The site on this short chain dehydrogenase from Alteromonadaceae poses a mixed chemical problem. An open strand edge offers backbone hydrogen bonds, and the helices on either side present hydrophobic side chains bordered by charges. A 70-residue minibinder has to satisfy all of these in one pose. Every structure and binding outcome here is a computational estimate, and none has been measured.

Target sequence: MMPEKRLEDLHTRQLQRYFAVNSIIPALWLKHLVSLFEPGQDARLMFLSARVGSIEDNRLGGWYGYRASKAALNMLVKTAQVEYARRVPGVKLMCYHPGTVDTELSRPFSGGMPRNRRFSTEQAAQYLLSELQKPRAENQAVFVDWRGDKVCW

Starting binder: GPVIIAGDAVSKSPLARARRRLARELGLLHVYVIIFGEELARRLDRADEVVERLVEELRRRIEEAERARQ

Modelled complex:
Amino acid sequence: MMPEKRLEDLHTRQLQRYFAVNSIIPALWLKHLVSLFEPGQDARLMFLSARVGSIEDNRLGGWYGYRASKAALNMLVKTAQVEYARRVPGVKLMCYHPGTVDTELSRPFSGGMPRNRRFSTEQAAQYLLSELQKPRAENQAVFVDWRGDKVCW
Amino acid sequence: GPVIIAGDAVSKSPLARARRRLARELGLLHVYVIIFGEELARRLDRADEVVERLVEELRRRIEEAERARQ
Repeated sequence: MMPEKRLEDLHTRQLQRYFAVNSIIPALWLKHLVSLFEPGQDARLMFLSARVGSIEDNRLGGWYGYRASKAALNMLVKTAQVEYARRVPGVKLMCYHPGTVDTELSRPFSGGMPRNRRFSTEQAAQYLLSELQKPRAENQAVFVDWRGDKVCW
Repeated sequence: GPVIIAGDAVSKSPLARARRRLARELGLLHVYVIIFGEELARRLDRADEVVERLVEELRRRIEEAERARQ
């Protein structure tokens, strides 16, 4: 799917596809995963999101379907954590922005990105592991990037 | 406890690498990767029952891993 650059690029089927993949299916996973855990069990659920899904941080515009569908993912995760906190309080949810990872799938679209923002798959794994291992005391979903910085919702 | 990492198809390679590194370097046995599937997106009318079945399969894998540790 190609990112929308202007309003005329909005098409129903492409928008439906963005929301199906990035929002609806993750919601179904959230629904069914809750019963996987016992009360008192510790677990981490990390959903790969994107900084461009931040509503507050959106200055650039464009990418309508991707931005909107990732924002919906963020809302679903944040909402689900409220219910998870009551039913399975040891399960901590998060949205994670991994940065730009240099993979065979992403390489055609990484041109123009600063070199310090493109990571090998091994570097991406290291950053992701570091964030997964951080202590979580509160039962509120967090939105963080690979640096450990909070991303606005 | 279990660690579940979920992402879209673009995330597939980094997530597979992360799972292998977790298993190799940190000894974590309960890291599971879920990819938001294009196949499920094509049949949303069936996605709910398919995800339910996939979660039950994940439960069985977690239980098997826990028994193997005991």

At the start, the binder's first strand pairs with the target's strand from Arg44 to Leu48. Its first helix lies along the target helix carrying Ala125 and Leu129, and its third along the one carrying Trp29 and His32. Each round modifies the parent, the best design so far. Substitutions are always in the binder, and residues in three-letter form are the target's unless assigned to the binder.

## Round 1: positions 17, 18 and 26

We change arginine 17 to leucine, alanine 18 to isoleucine and leucine 26 to phenylalanine. The arginine bonds to Thr121 and Glu122, the alanine touches Ala125, and the leucine Leu129. The prediction is essentially unchanged, so the parent stays. The arginine's polar bonds go while the isoleucine adds Ala124, and these effects may cancel.

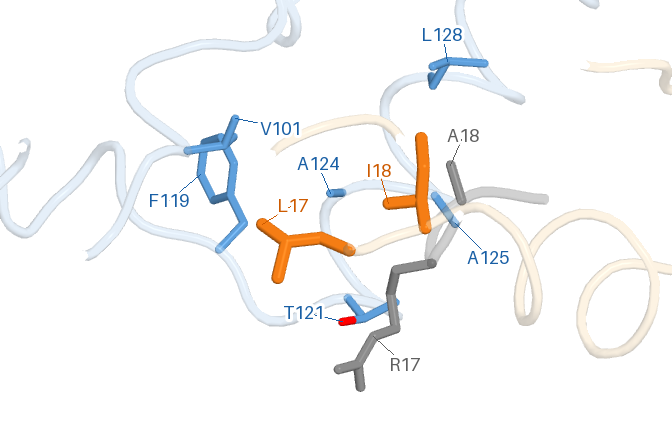
Arginine 17 to leucine and alanine 18 to isoleucine near Thr121, Ala124 and Ala125, with the old binder laid onto the new pose, old side chains gray, new ones orange and target residues blue. Here and below, any dashes link polar atoms that lie close in one sampled model; a bond that most other predictions lack is treated as absent in the text.

## Round 2: positions 38 and 58

Glutamate 38 to lysine alters a salt-bridge partner of Arg17, and leucine 58 to isoleucine alters a contact with Leu36. The result is a large predicted loss. No reliable pose emerges, so repulsion between the lysine and Arg17 is only a plausible explanation.

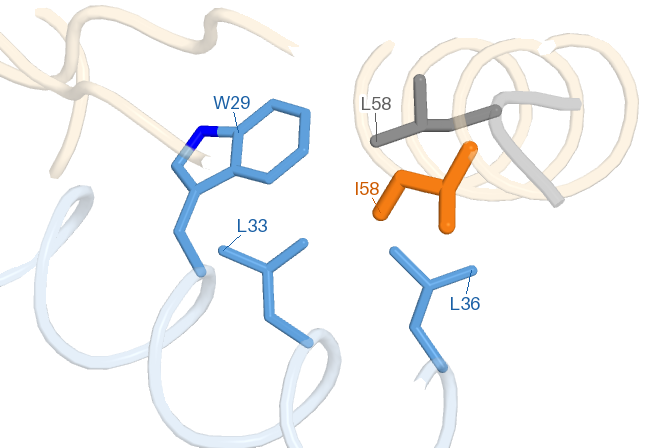
Leucine 58 to isoleucine near Leu33 and Leu36, with the variant laid onto the parent's pose.

## Round 3: positions 14, 15 and 62

Next come proline 14 to alanine, leucine 15 to serine and isoleucine 62 to glutamate. The originals rest against Val101 and Thr103, Leu48, and Leu36, respectively. A large predicted loss follows. The binder cannot be placed with confidence, perhaps because hydrophobic surface is removed at both ends of the interface.

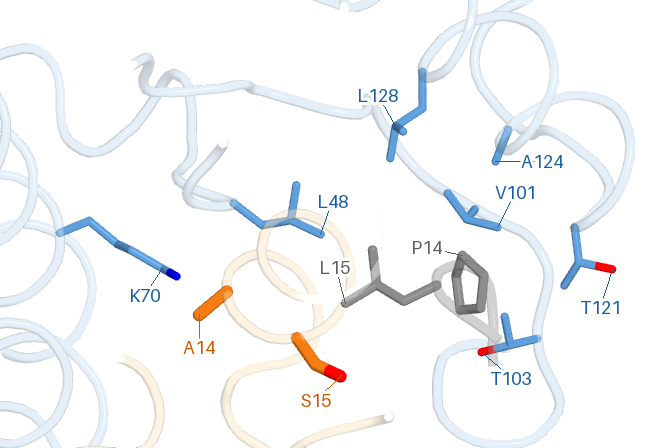
Proline 14 to alanine and leucine 15 to serine near Leu48, Val101 and Thr103, with the variant laid onto the parent's pose.

## Round 4: positions 17, 18 and 47

Here we take arginine 17 to threonine, alanine 18 to tryptophan and alanine 47 to tyrosine. The arginine holds Thr121 and Glu122, alanine 18 meets Ala125, and alanine 47 grazes Leu28. The predicted loss is large. The tryptophan reaches Leu128 and the tyrosine Ile24 and Ile25, but the binder's Leu22 leaves Leu129 and its Glu38 leaves Arg17. The rings may be displacing the helices.

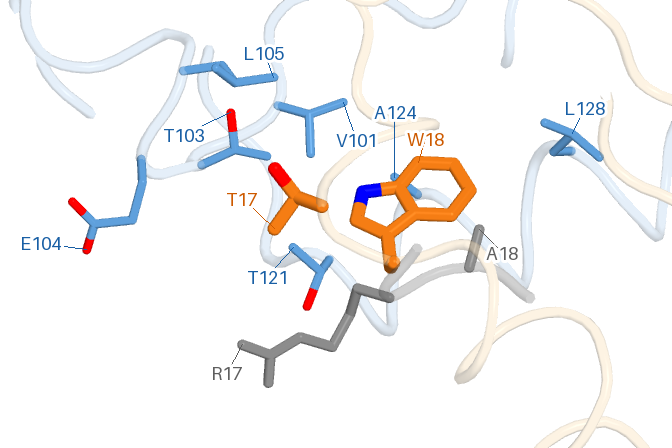
Alanine 18 to tryptophan and arginine 17 to threonine near Thr103, Thr121 and Leu128, with the old binder laid onto the new pose.

## Round 5: positions 6, 7 and 18

The substitutions are alanine 6 to valine, glycine 7 to isoleucine and alanine 18 to glutamate. Alanine 6 pairs with the backbone of Met46 and Leu48 and touches Phe47, the glycine brushes Leu48, and alanine 18 sits on Ala125. This gives a predicted gain and a new parent.

The pose shifts, and the strand appears to slip by one residue. The isoleucine takes over the backbone bonds and Phe47, the valine faces Leu128, and the glutamate lies against Thr121 and Glu122. Branched side chains favor strands and bury more surface, which probably helps, although no substitution is isolated.

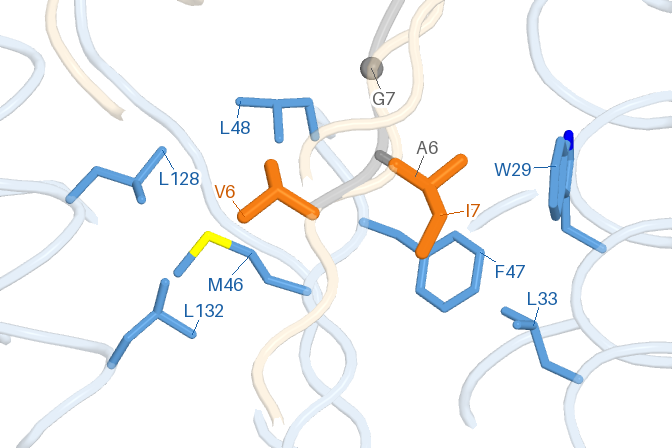
Alanine 6 to valine and glycine 7 to isoleucine beside Met46, Phe47, Leu48 and Leu128.

## Round 6: positions 4, 26 and 48

We try isoleucine 4 to glutamate, leucine 26 to methionine and aspartate 48 to methionine. The isoleucine touches Leu132, the leucine skims Gln133, and the aspartate rests on Leu28 while bonding to Lys31 and His32. The variant shows a large predicted loss. Methionine 48 makes none of those bonds, and the glutamate, though it reaches Arg44, puts a charge against Leu132. Either could be costly.

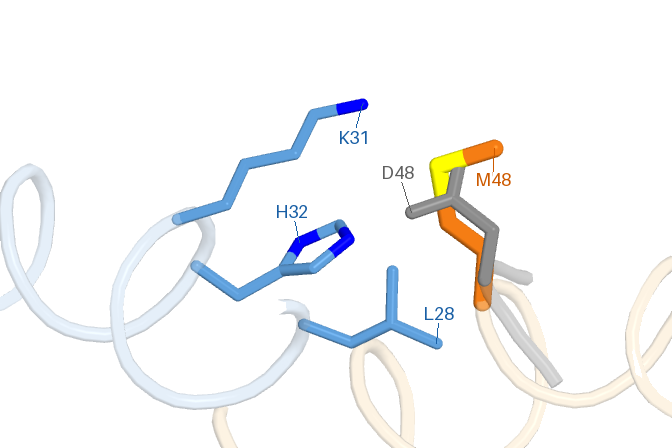
Aspartate 48 to methionine beside Leu28, Lys31 and His32.

## Round 7: positions 2 and 14

Proline 2 to methionine comes with proline 14 to tyrosine. The first proline contacts Asp42 and Arg44, and the second just reaches Thr121. Predicted binding holds level, and the parent is retained. The methionine keeps the same partners. The tyrosine covers Val101, Thr121 and Ala124, but the binder's Leu15 gives up Thr121, Ala124 and Ala125, which looks like an even trade.

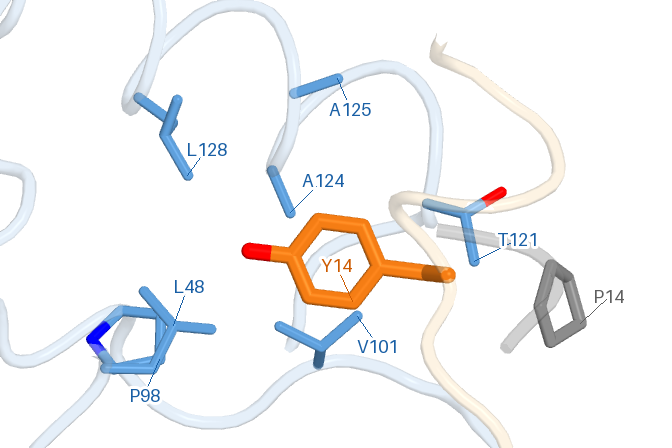
Proline 14 to tyrosine near Val101, Thr121 and Ala124.

## Round 8: positions 2, 22 and 48

Proline 2 to methionine returns, with leucine 22 to isoleucine and aspartate 48 to glutamine. The proline touches Asp42 and Arg44, the leucine Ala125, Gln126 and Leu129, and the aspartate Leu28, Lys31 and His32. Together they bring a predicted loss. The methionine and isoleucine keep the old partners, whereas the glutamine retains only a hydrogen bond to Lys31. The missing charge and His32 bonds are the likelier cause.

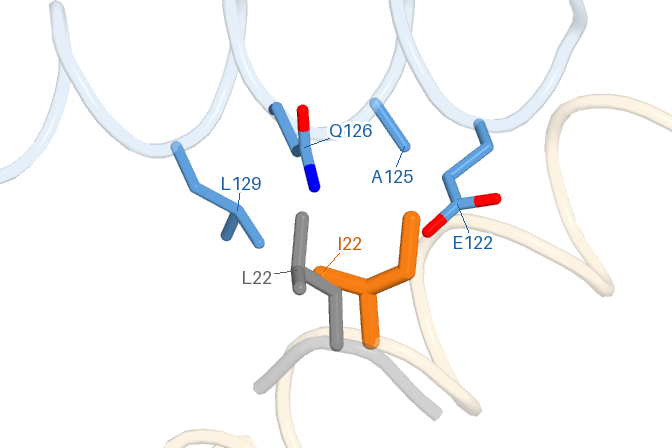
Leucine 22 to isoleucine beside Glu122, Ala125, Gln126 and Leu129.

## Round 9: positions 34, 44 and 47

We change isoleucine 34 to methionine, leucine 44 to methionine and alanine 47 to leucine. The isoleucine meets Trp29, the leucine sits among Ala20, Ile24 and Ile25, and the alanine grazes Ile25 and Leu28. The outcome is a predicted loss. The new leucine settles on Ile25 and Leu28, but methionine 34 leaves Trp29 and methionine 44 keeps only Ala20. Flexible chains seem to fit here less well than branched ones.

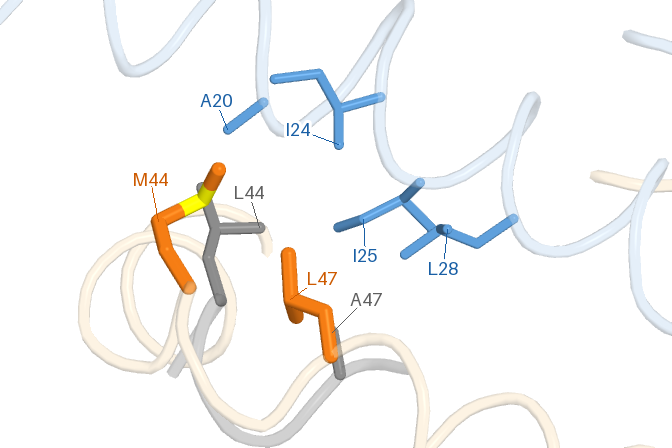
Leucine 44 to methionine and alanine 47 to leucine near Ala20, Ile24, Ile25 and Leu28.

## Round 10: positions 21 and 48

Arginine 21 to phenylalanine and aspartate 48 to threonine replace the salt-bridge partners of Glu122 and Lys31, respectively. A loss is predicted. The ring finds no stable partner, and the threonine keeps only a hydrogen bond to His32. Losing both charge pairs is a reasonable explanation.

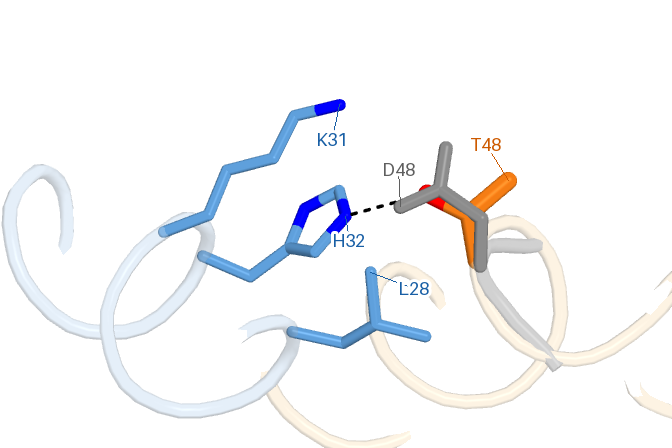
Aspartate 48 to threonine beside Leu28, Lys31 and His32.

## Round 11: positions 9 and 38

This round takes alanine 9 to tryptophan and glutamate 38 to isoleucine. In this parent, the alanine lightly touches Val21 and Asn22, and the glutamate Arg17 and Val21. The pair yields a predicted loss. The tryptophan lies on Val21, Asn22 and Ile25, but the binder's Ile34 loses Trp29, suggesting crowding. The isoleucine also offers Arg17 no complementary charge.

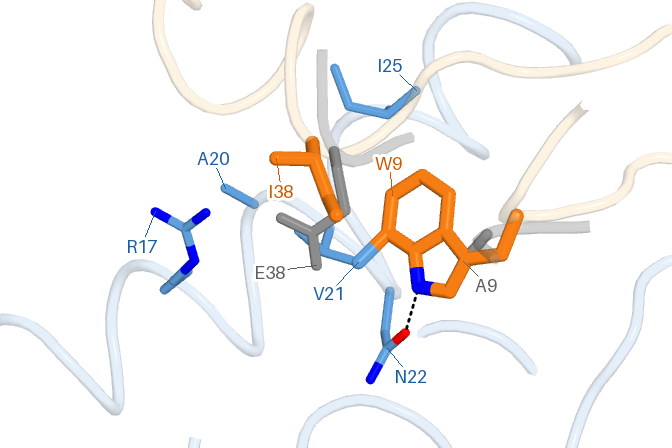
Alanine 9 to tryptophan and glutamate 38 to isoleucine near Arg17, Val21, Asn22 and Ile25.

## Round 12: positions 6, 26 and 48

The substitutions are valine 6 to tryptophan, leucine 26 to serine and aspartate 48 to tyrosine. The valine rests on Leu128, the leucine skims Gln133, and the aspartate bonds to Lys31 and His32. We see a large predicted loss. The serine has no lasting contact and the tyrosine forfeits those bonds. The tryptophan spreads over Met46, Leu128, Leu129 and Leu132, possibly wedging the binder's Leu15 off Ala124 and Ala125.

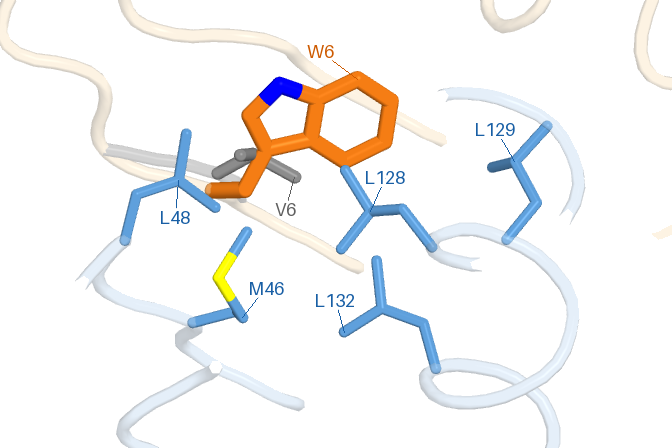
Valine 6 to tryptophan among Met46, Leu128, Leu129 and Leu132.

## Round 13: positions 3, 4 and 36

We take valine 3 to isoleucine, isoleucine 4 to tyrosine and phenylalanine 36 to tyrosine. The valine touches Phe37 and pairs with the backbone of Asp42 and Arg44, the isoleucine meets Leu132, and the phenylalanine has no consistent partner in this pose. A predicted gain makes this the parent.

Isoleucine 3 preserves the valine's contacts, and tyrosine 36 brushes Trp29. Tyrosine 4 spans Arg44, Leu132 and Gln133, where a ring with a polar tip suits the mixed surface. It is the likeliest contributor, but is not tested alone.

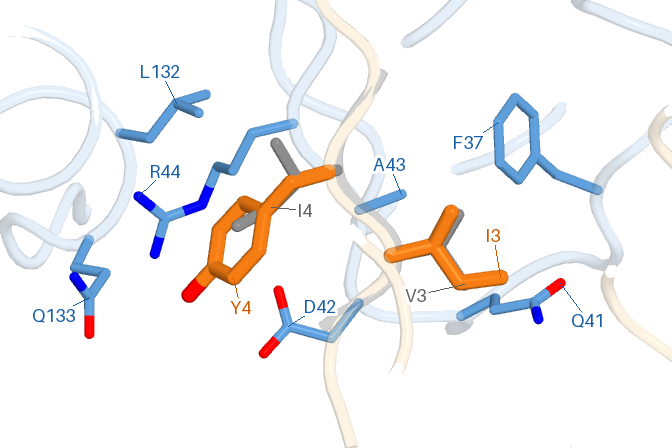
Valine 3 to isoleucine and isoleucine 4 to tyrosine near Phe37, Arg44, Leu132 and Gln133.

## Round 14: positions 3, 7 and 52

Next are isoleucine 3 to lysine, isoleucine 7 to methionine and glutamate 52 to threonine. Their side chains start against Phe37, Trp29 and Phe47, and His32, respectively. The combination gives a predicted loss. The methionine keeps its partners and the threonine hydrogen bonds to His32. The lysine keeps the backbone pairing but lets go of Phe37, which may account for the drop.

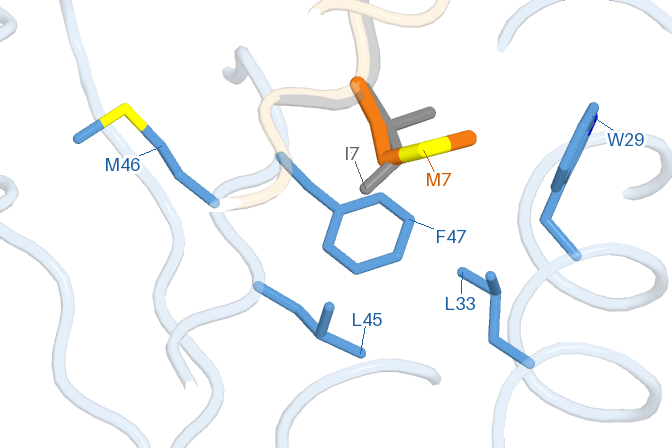
Isoleucine 7 to methionine beside Trp29, Met46 and Phe47.

## Round 15: positions 3, 18 and 37

We try isoleucine 3 to phenylalanine, glutamate 18 to alanine and glycine 37 to methionine. The isoleucine touches Phe37, the glutamate lies on Thr121 and the like-charged Glu122, and the glycine grazes Val21 and Ile25. The model predicts a loss. The phenylalanine trades Phe37 for Gln41 and Ala43, and the alanine keeps only Thr121. The methionine reaches Ile25, Pro26 and Trp29, but the binder's Ala41 leaves Ala20 and Val21. Disturbed packing seems to outweigh any relief of repulsion.

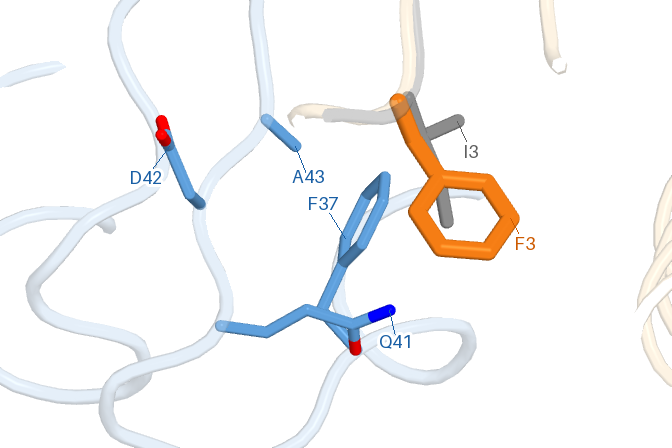
Isoleucine 3 to phenylalanine near Phe37, Gln41 and Ala43.

## Round 16: positions 8 and 51

Aspartate 8 to tryptophan alters a contact with Leu48, and valine 51 to proline changes a residue nestled among Leu28, Trp29 and His32. The predicted loss is a large one. The tryptophan still touches Leu48, but the proline disengages, and the binder's Asp48 loses a hydrogen bond to His32. Proline lacks the amide hydrogen a helix needs, so it probably distorts the third helix.

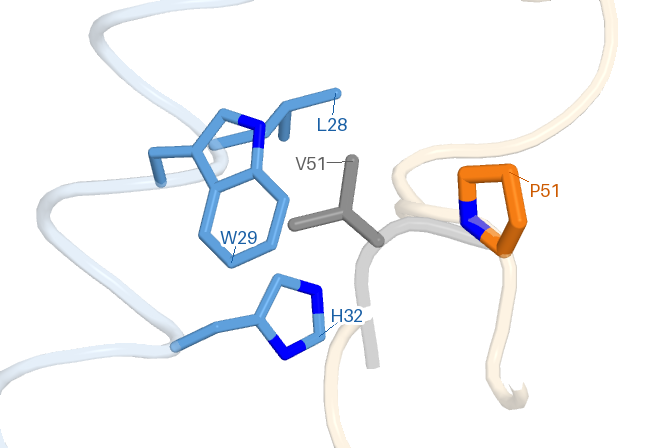
Valine 51 to proline near Leu28, Trp29 and His32.

## Round 17: positions 3 and 22

Isoleucine 3 to glutamate is paired with leucine 22 to valine. The isoleucine covers Phe37, and the leucine here touches Gln126. A predicted loss results. The valine moves to Ala125 and Leu129, while the glutamate keeps only the backbone bonds. As with lysine and phenylalanine at position 3, the Phe37 contact disappears, suggesting that an aliphatic side chain fits best.

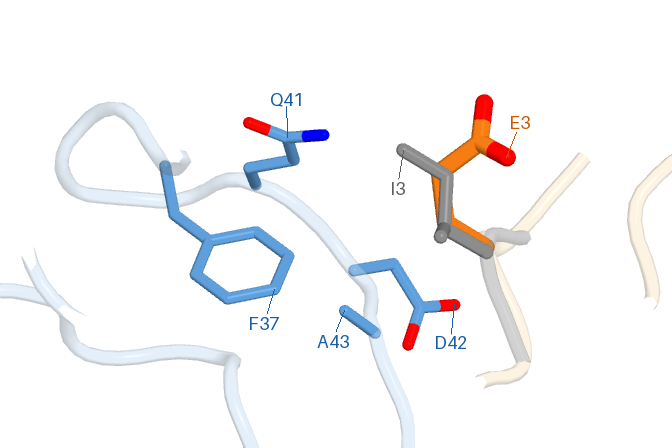
Isoleucine 3 to glutamate near Phe37, Asp42 and Ala43.

## Round 18: positions 4, 7 and 51

We change tyrosine 4 to glycine, isoleucine 7 to serine and valine 51 to leucine. The tyrosine spans Arg44, Leu132 and Gln133, the isoleucine meets Trp29 and Phe47, and the valine Leu28, Trp29 and His32. These produce a large predicted loss. The leucine keeps the valine's partners, but the glycine hardly reaches the target, and the serine loses Trp29 and the backbone bond to Leu48. The stripped strand is the probable cause.

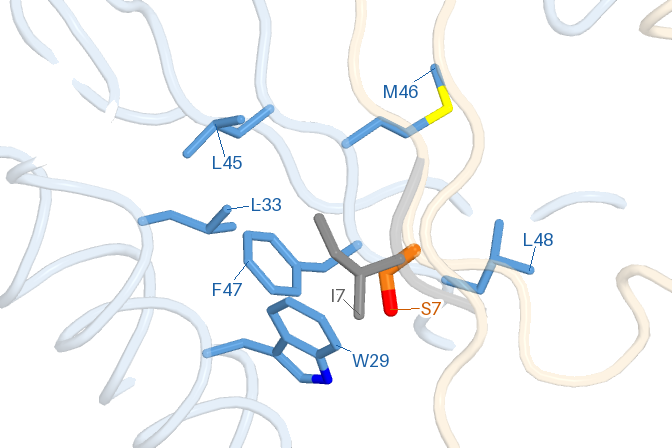
Isoleucine 7 to serine near Trp29, Met46, Phe47 and Leu48.

## Round 19: positions 19 and 26

Here the substitutions are arginine 19 to alanine and leucine 26 to arginine. The old arginine lies against Ala125 and Leu128, and the leucine skims Gln133. The variant earns a predicted gain and becomes the parent. Both new residues touch the target only lightly, so their own contacts do not explain it. The binder's Val6 gains Leu132, its Pro14 Thr103 and its Leu15 Pro98. Removing a long, charged chain from a hydrophobic patch may let the first helix seat better.

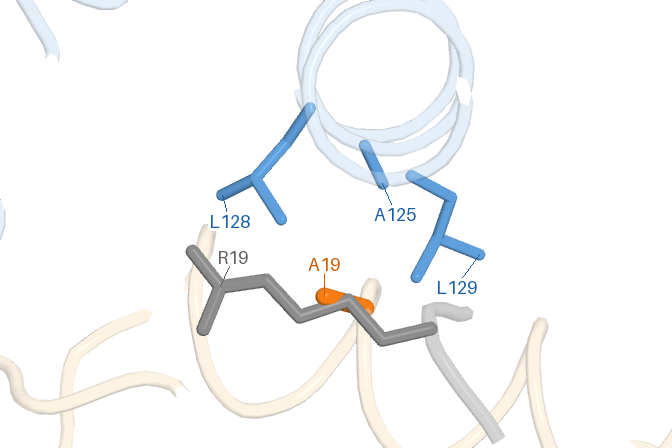
Arginine 19 to alanine beside Ala125, Leu128 and Leu129.

## What the target wants

The best design comes from round 19 and carries the substitutions of rounds 5, 13 and 19. It shows a large predicted gain over the start, with a confidently modelled interface.

Final binder: GPIYIVIDAVSKSPLAREARRLARERGLLHVYVIIYGEELARRLDRADEVVERLVEELRRRIEEAERARQ

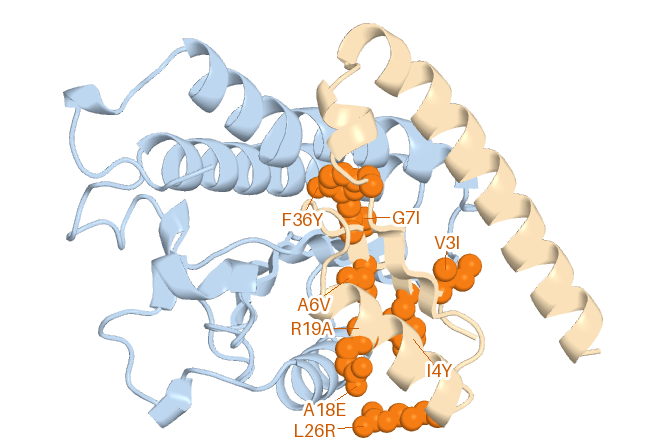
The final complex, with the target pale blue, the binder pale orange and side chains that differ from the start as orange spheres.

Because substitutions came in groups, preferences at single positions remain inferences. The predictions favor a strand paired with the target from Asp42 to Leu48, with branched aliphatic side chains at binder position 3 for Phe37, 6 for Leu128 and Leu132, and 7 for Trp29 and Phe47. Tyrosine suits position 4, across Arg44, Leu132 and Gln133.

On the first helix, they favor leucines at 15 and 22 around Ala125, and a small residue at 19. Across the strand, the binder's Ile34, Tyr36, Leu44 and Val51 cover the patch from Ile24 to Trp29, and its Leu58 and Ile62 cover Leu36. At the rim, the favored designs keep aspartate 48 for Lys31 and His32, and glutamate 38 for Arg17.

The predictions argue against replacing those acids, putting charged or tiny residues at the strand's hydrophobic contacts, or placing proline within the third helix. Tryptophan at 6, 8, 9 or 18 appears only in predicted losses, so added bulk is best avoided where it would displace neighboring contacts.